The target is a KH domain of human Far upstream element-binding protein 1.

Target sequence: NEGIDVPIPRFAVGIVIGRNGEMIKKIQNDAGVRIQFKPDDGTTPERIAQITGPPDRCQHAAEII

Starting antibody Fv, numbered sequentially along each chain: VH: EVQLVQSGAEVKKPGSSVKVSCKASGGTFSDYAISWVRQAPGQGLEWMGVIFPLVGYANYAQKFQGRVTITADESTSTAYMELSSLRSEDTAVYYCARTEIRGLKANGEIYWGQGTLVTVSS VL: NFMLTQPHSVSESPGKTVTISCTRSSGSIGSNGVQWYQQRPGSAPTTVIYDNSKRASGVPDRFSGSIDSSSNSASLTISGLKTEDEADYYCQSFVFKQAAAVFGGGTKLTVL

This is the structural model for those sequences.
């Protein structure tokens, strides 16, 4: 239940995920967190990346992002 | 090792278009953002736009919106900038510049191409 | 939407230290990273500082970058000035969320 939400511009979601999901896996592994995008209906200018894990690691992941 | 090599100088007539290429070597092309910056004689650096090759997203400075198109070809590691409806005030040296993307930050070391002189004269 | 403002020109004698400022009009200086470029006449720009204070490869340590939150400005400091440092210097930031770069107007450094 520990975590933070990070708003991501819609164009940048693919950059965070990376080719074949490799970048998001690397961020998760390097920081020691889980990252999931909240569902949306495609109408917002930003998506929300939910980062869960220990607070200091979530902050680190958010700074990478 | 990281190198950006641009296409050669061009002389163009007003009303025509020019397309400048920028071939990047070193690293993985989709890990970078490629910006285009121009410099008119005696003037400062003027940002034109950027492309993120991984997602194919380009954005342009308002001044050039509608006249500039920036594209990338991942298979050749080459970015392109096309400027249409050329005027004499478009005479400038055009540069590409490459920045490594880490997460959602463009905070890596920036590398510049050698520049391409485009002269627009009647 | 912000501007980066640089002095038009600065000058100083060889061996001395010069500081070139870059003031941001809104939002926090350095939050998007500040880059500094050197451009000698007739040449392409080269990077001297990136991400506020990191020196680019091959740049001597007499070049340094810093941030001053109170004046909302970045500074490029060049100590031990040499005549080859005579060039134009530009600050720049890239706002990732906007996919847009902002350049300062440039500062001409003259080494007397």
């Amino acid at each position: 239940n520990e975590g933070i939400d990070v708003p991501i511009p819609r164009f940048a979601v693919g950059i965070v995920i990376g080719r074949n999901g490799e970048m998001i896996k690397k961020i998760q592994n390097d920081a020691g967190v889980r990252i999931q995008f909240k569902p949306d209906d495609g109408t917002t200018p930003e998506r929300i990346a939910q980062i869960t894990g220990p607070p200091d690691r979530c902050q680190h992941a958010a700074e990478i992002i | 090792e990281v190198q950006l090599v641009q296409s050669g100088a061009e002389v163009k007539k007003p009303g025509s278009s020019v397309k400048v290429s920028c071939k990047a070597s070193g690293g993985t092309f989709s890990d970078y953002a490629i910006s285009w910056v121009r410099q008119a004689p005696g003037q400062g650096l003027e940002w034109m736009g950027v492309i993120f090759p991984l997602v194919g997203y380009a954005n342009y400075a308002q001044k050039f919106q509608g006249r500039v198109t920036i594209t990338a070809d991942e298979s050749t590691s080459t970015a392109y900038m096309e400027l249409s409806s050329l005027r004499s005030e478009d005479t400038a040296v055009y540069y590409c510049a490459r920045t490594e993307i880490r997460g959602l930050k463009a905070n890596g070391e920036i590398y510049w191409g050698q520049g391409t002189l485009v002269t627009v004269s009647s | 939407n912000f501007m980066l403002t640089q002095p038009h020109s600065v000058s100083e004698s060889p061996g001395k230290t010069v500081t070139i400022s870059c003031t941001r009009s809104s939002g926090s200086i350095g939050s998007n990273g500040v880059q500094w470029y050197q451009q000698r006449p007739g040449s392409a720009p080269t990077t001297v500082i990136y991400d506020n204070s990191k020196r680019a490869s091959g740049v001597p340590d007499r070049f340094s970058g810093s941030i001053d939150s109170s004046s909302n400005s970045a500074s490029l400091t060049i100590s031990g000035l040499k005549t080859e440092d005579e060039a134009d210097y530009y600050c720049q930031s890239f706002v990732f969320k906007q996919a847009a770069a902002v350049f300062g107007g440039g500062t001409k450094l003259t080494v007397l």

All structures and binding effects here are computed, and none has been tested experimentally.

## Variant 1

With heavy S30->W and F52->A, the binder is predicted to bind far less avidly. No reliable pose emerges. Heavy S30 only grazes target R19, whereas heavy F52 lies against target F11 and I15. Losing that ring is my main suspect, though the bulky tryptophan could also interfere.

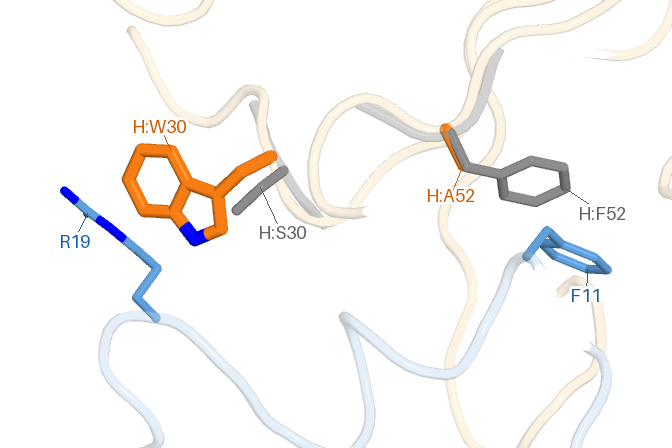
Heavy F52->A and S30->W with target F11 and R19, the old binder overlaid on the new pose (old side chains gray, new orange, target blue). The close-ups each come from a single predicted structure, whose polar contacts are dashed; the text follows the consensus of the predictions, so the two can differ.

## Variant 2

The modeled effect of heavy G56->D, R102->I and A106->L, judged against the starting design, is roughly neutral. Heavy R102 only brushes target I64, and none of the replacements makes lasting contact, so there is apparently little to lose or gain.

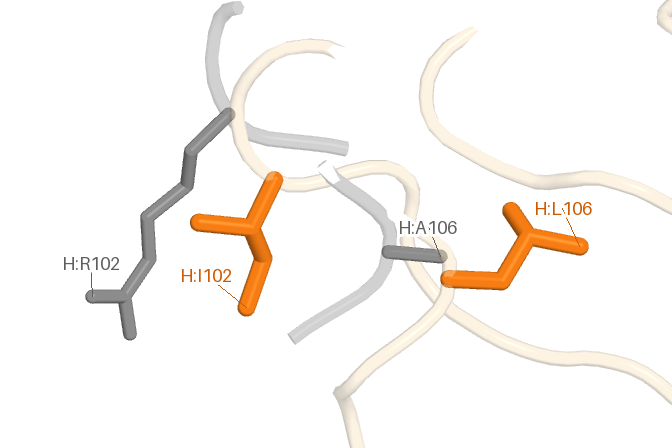
Heavy R102->I and A106->L, with no target residue close enough to show.

## Variant 3

Here's my read on heavy L104->W and K105->H: a loss in predicted affinity. Heavy L104 nestles among target I8, A12, I15, V16 and I65. Tryptophan reaches target P9 and F11 but gives up I65, while light K97 loses target P9. The histidine stays marginal, so I suspect the large ring fits this hydrophobic patch less well.

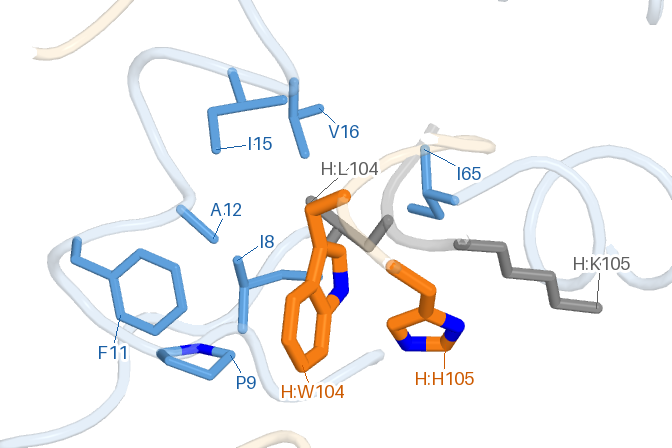
Heavy L104->W and K105->H with target I8, P9, F11, A12, I15, V16 and I65.

## Variant 4

Per the model, heavy G103->M with light K97->W and A99->L severely impairs recognition. Light K97 and A99 normally rest on target P9 and F11, respectively. All three replacements add bulk, so crowding is plausible, but there is no trustworthy pose to check.

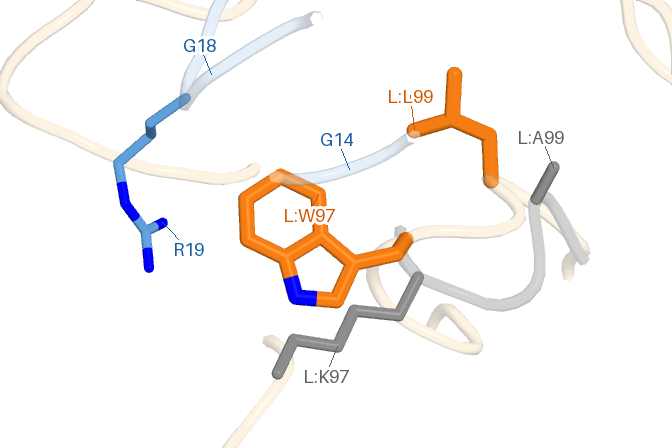
Light K97->W and A99->L with target G14, G18 and R19, the old binder overlaid on the new pose.

## Variant 5

The binder takes heavy R102->Y and A106->L plus light K97->R. What follows is a large predicted gain, making this the best design so far.

Where arginine hardly engaged, heavy Y102 in CDR-H3 lies against target helix residues M23, K26, I27 and I64 and hydrogen-bonds to D30. Tyrosine suits such a greasy surface with a polar edge. In CDR-L3, light R97 keeps the contact with target P9 and adds hydrogen bonds to the backbone of P7 and I65, as arginine's broad, donor-rich tip allows. Heavy L106 makes no lasting contact, so the other two mutations are the likelier contributors.

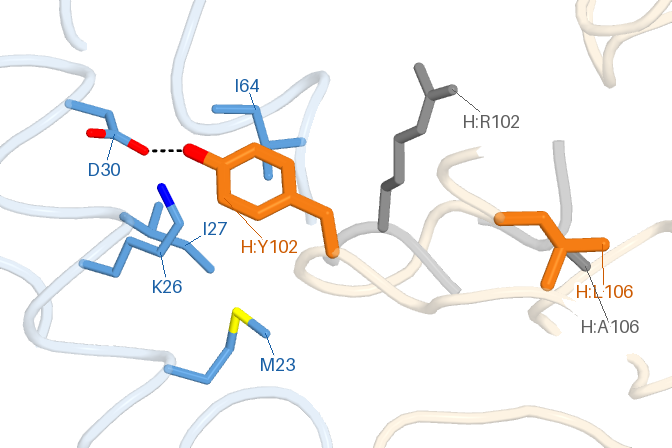
Heavy R102->Y and A106->L with target M23, K26, I27, D30 and I64.

## Variant 6

With heavy Y102->R and light R97->K and A100->I, the binder is expected to bind less avidly. The reversions remove the tyrosine's contacts and the arginine's hydrogen bonds to the target backbone. Light K97 forms a salt bridge to target E46, apparently too little compensation, and light I100 stays off the target.

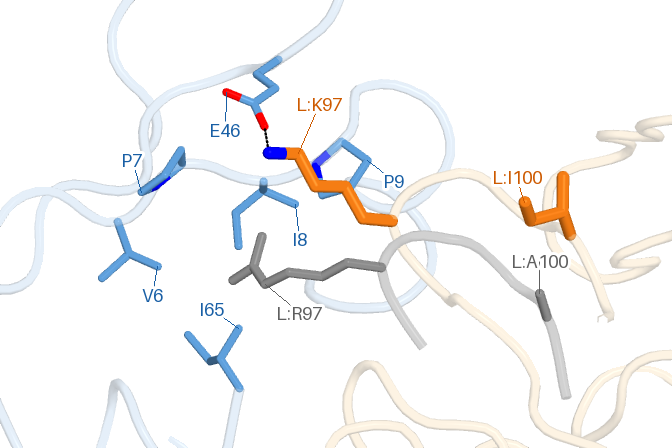
Light R97->K and A100->I with target P7, P9, E46 and I65.

## Variant 7

The computed effect of heavy N107->I and I110->P, against the best design so far, is a slight improvement, and both carry forward. Neither position holds the target before or after, so contacts don't explain it. Proline might stiffen CDR-H3, but that is a guess.

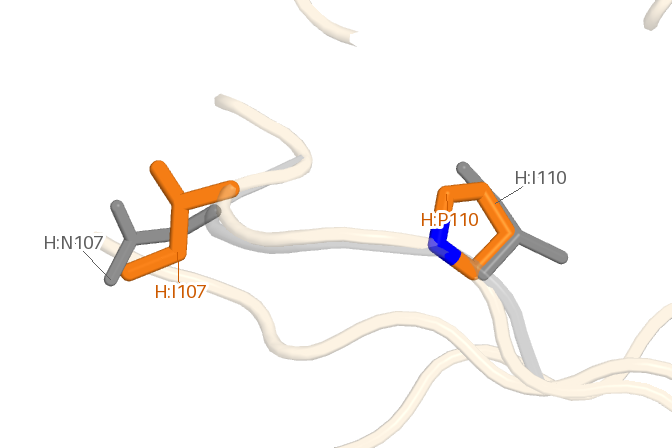
Heavy N107->I and I110->P, with no target residue within drawing range.

## Variant 8

My read on heavy Y102->R and G103->V: no real difference in predicted affinity, and neither is kept. The tyrosine's contacts vanish, but valine settles against target V16, M23, I27 and I65, where glycine offered little. It seems to compensate by covering part of the same hydrophobic surface from next door.

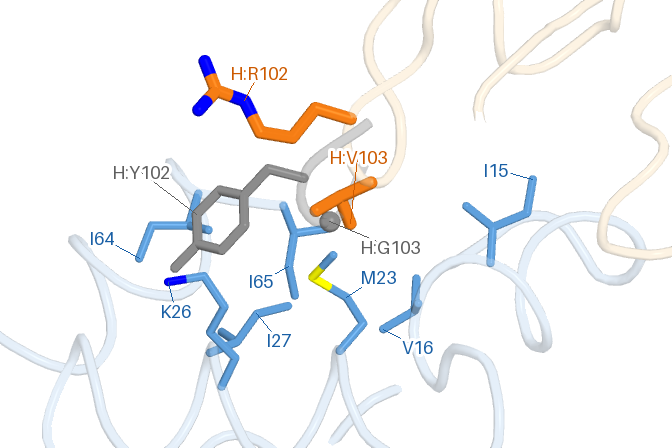
Heavy G103->V and Y102->R with target V16, M23, K26, I27, I64 and I65.

## Variant 9

Per the model, heavy T28->I, T99->A and I101->V with light G33->A slightly enhance recognition, and all four join the best design so far. Heavy V101 skims target I15 and M23 just as isoleucine did, and the others make no stable contact. The interface offers no clear explanation.

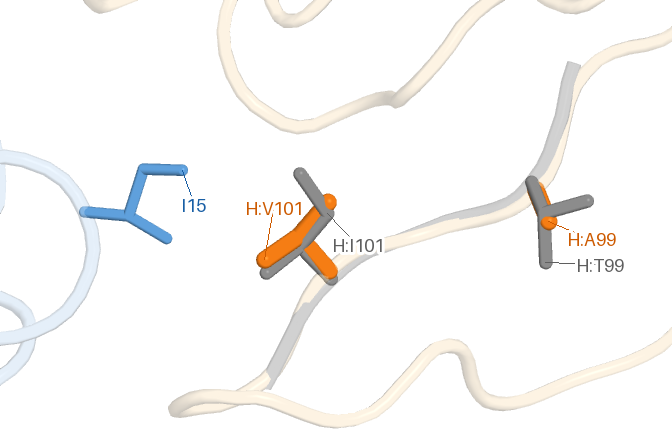
Heavy I101->V and T99->A with target I15.

## Variant 10

The mutations are heavy V101->I, Y102->I and L106->P plus light R97->K. What follows is a large predicted impairment. Heavy I102 still meets target M23 and K26 but loses I27, I64 and the D30 hydrogen bond. Light K97 lacks arginine's bonds to the target backbone. Heavy L104 also slips off target I15 and V16, perhaps because proline reshapes the loop.

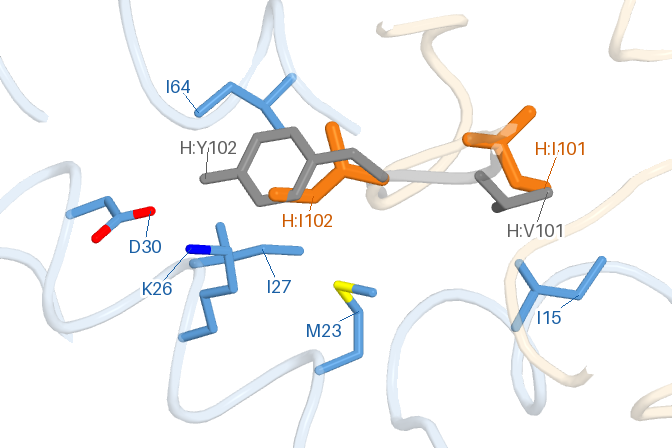
Heavy Y102->I and V101->I with target I15, M23, K26, I27, D30 and I64.

## Variant 11

With heavy V101->I, Y102->I and G103->L plus light R97->K, modeled binding is far weaker. Heavy L103 reaches target V16, M23, I27 and I64, but heavy I102 hardly engages, and light K97 trades hydrogen bonds for the salt bridge to target E46. Heavy F52 and L104 also lose some packing, suggesting that leucine's new contacts cannot cover the combined cost.

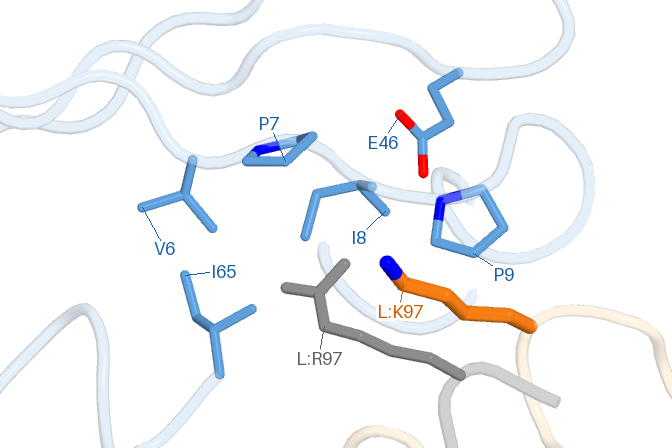
Light R97->K with target P7, P9, E46 and I65.

## Variant 12

The predicted effect of heavy Y57->F and Y102->W is a reduction in binding. Heavy F57 still rests on target F11. Heavy W102 covers the tyrosine's patch but presses against target D30 without hydrogen-bonding. That points to the hydroxyl of heavy Y102, although both mutations remove a hydroxyl and neither is tested alone.

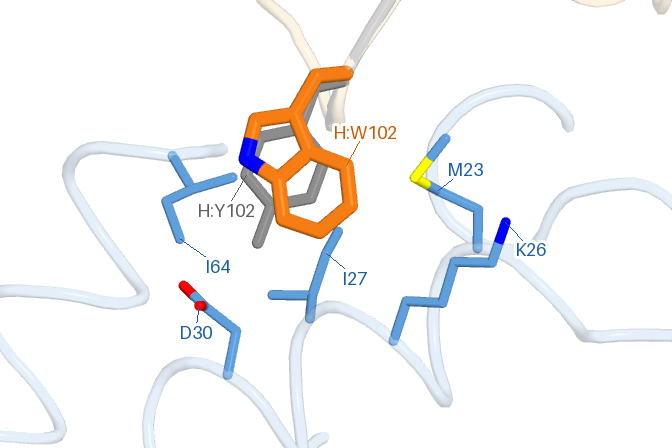
Heavy Y102->W with target M23, K26, I27, D30 and I64.

## Variant 13

Here's my read on heavy Y57->H, Y102->I and G103->L with light F96->L: a large loss in predicted affinity. Heavy H57 keeps target F11, and heavy L103 again takes over part of the tyrosine's patch. Light F96 had covered target F11 and I15, while its replacement only grazes F11. Light R97 is still present, so it apparently cannot offset these changes.

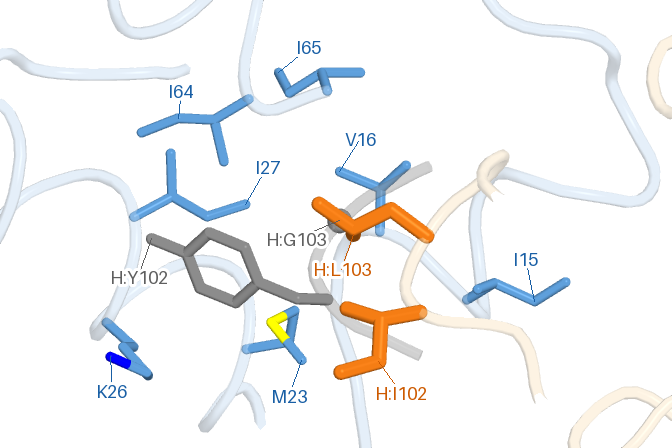
Heavy G103->L and Y102->I with target V16, M23, K26, I27 and I64.

## Variant 14

Per the model, heavy A99->T, Y102->G and G103->L with light R97->K impair recognition. Glycine surrenders the tyrosine's contacts, and lysine the arginine's hydrogen bonds. Heavy L103 covers target M23, I27 and I64, but heavy L104 loses target A12 and I15, so any rescue looks partial.

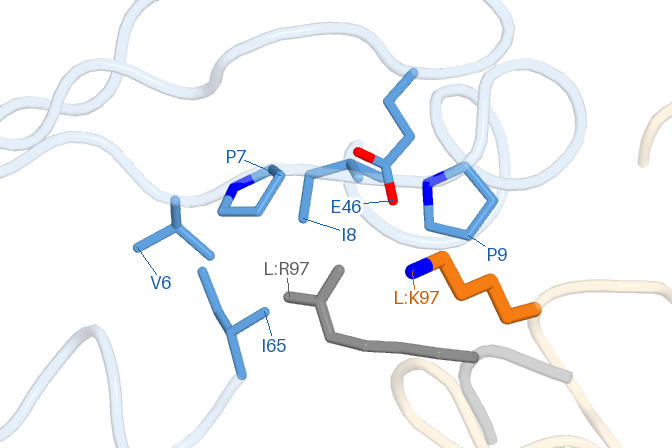
Light R97->K with target P7, P9, E46 and I65.

## Variant 15

The binder takes heavy F52->M, V101->F and L104->Y. Predicted binding falls sharply, with no dependable pose. This removes the ring against target F11 and I15 and replaces a snug leucine whose backbone also hydrogen-bonds to target I64. Either could hurt, as could the added bulk at heavy 101.

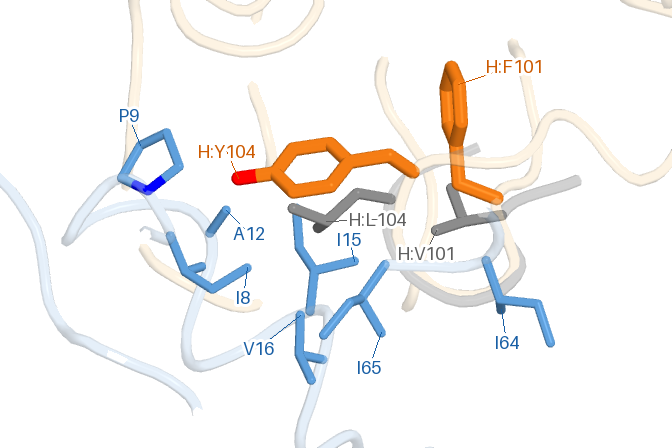
Heavy L104->Y and V101->F with target I8, A12, I15, V16, I64 and I65.

## Variant 16

With heavy Y57->W and G103->N plus light R97->M and A99->V, the binder is expected to bind far less avidly. The pose is too uncertain to read. Heavy Y57 and light A99 both touch target F11, so enlarging them may crowd it, and methionine cannot reproduce arginine's hydrogen bonds.

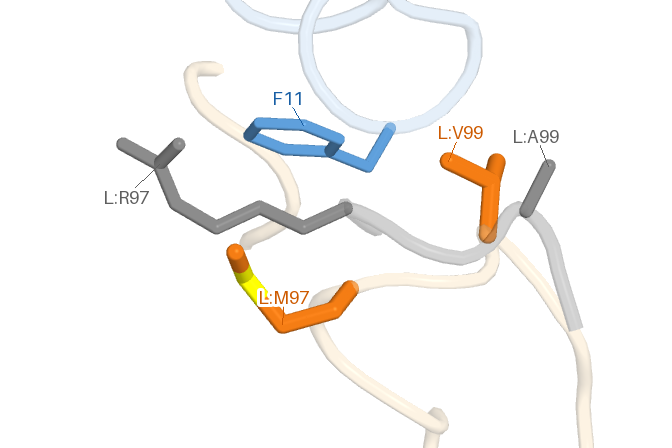
Light R97->M and A99->V with target F11, the old binder overlaid on the new pose.

## Variant 17

The computed effect of heavy V101->L and light F96->Y is a reduction in binding. Heavy L101 remains peripheral, while light Y96 loses target I15 and only brushes F11. Heavy L104 also lets go of target I8 and I65. The added hydroxyl may suit this nonpolar spot poorly, or the new leucine may shift CDR-H3.

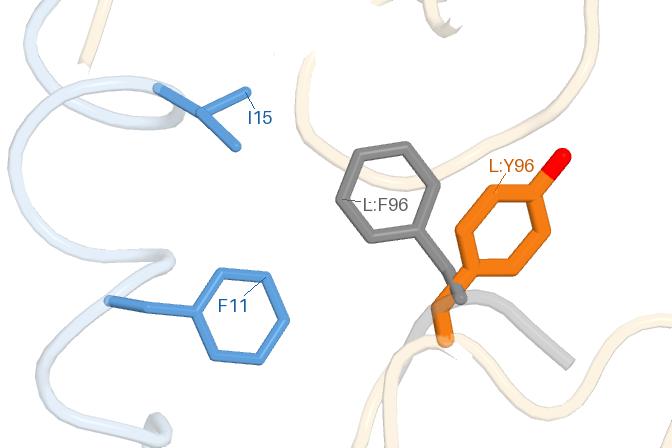
Light F96->Y with target F11 and I15.

## What the predictions favor

The best design overall is variant 9, predicted to bind far better than the start and modeled with a confident interface. It carries heavy T28->I, T99->A, I101->V, R102->Y, A106->L, N107->I and I110->P, plus light G33->A and K97->R.

Final sequence: VH: EVQLVQSGAEVKKPGSSVKVSCKASGGIFSDYAISWVRQAPGQGLEWMGVIFPLVGYANYAQKFQGRVTITADESTSTAYMELSSLRSEDTAVYYCARAEVYGLKLIGEPYWGQGTLVTVSS VL: NFMLTQPHSVSESPGKTVTISCTRSSGSIGSNAVQWYQQRPGSAPTTVIYDNSKRASGVPDRFSGSIDSSSNSASLTISGLKTEDEADYYCQSFVFRQAAAVFGGGTKLTVL

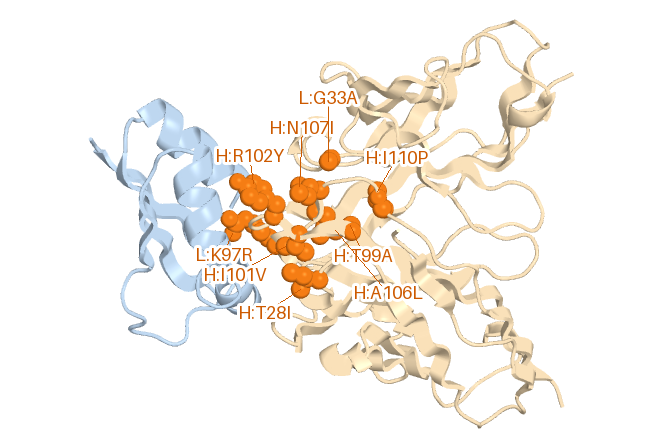
The final complex, with the target pale blue, the binder pale orange and side chains changed from the start as orange spheres.

The predictions favor hydrophobic coverage of the target's helices, with hydrogen bonds at the edges. The largest gain comes with tyrosine at heavy 102, spanning target M23, K26, I27 and I64 and bonding to D30, together with arginine at light 97, reaching the target backbone. Valine at heavy 103 may substitute for the tyrosine, but only breaks even.

They also favor leucine at heavy 104, phenylalanines at heavy 52 and light 96 against target F11 and I15, and heavy Y57 and a small light A99 beside target F11. Since the mutations come in groups, the cautions are inferences: avoid large aromatics at heavy 104, extra bulk at light 99, losing the rings around target F11, and giving up the hydrogen bonds of heavy Y102 or light R97 without compensation.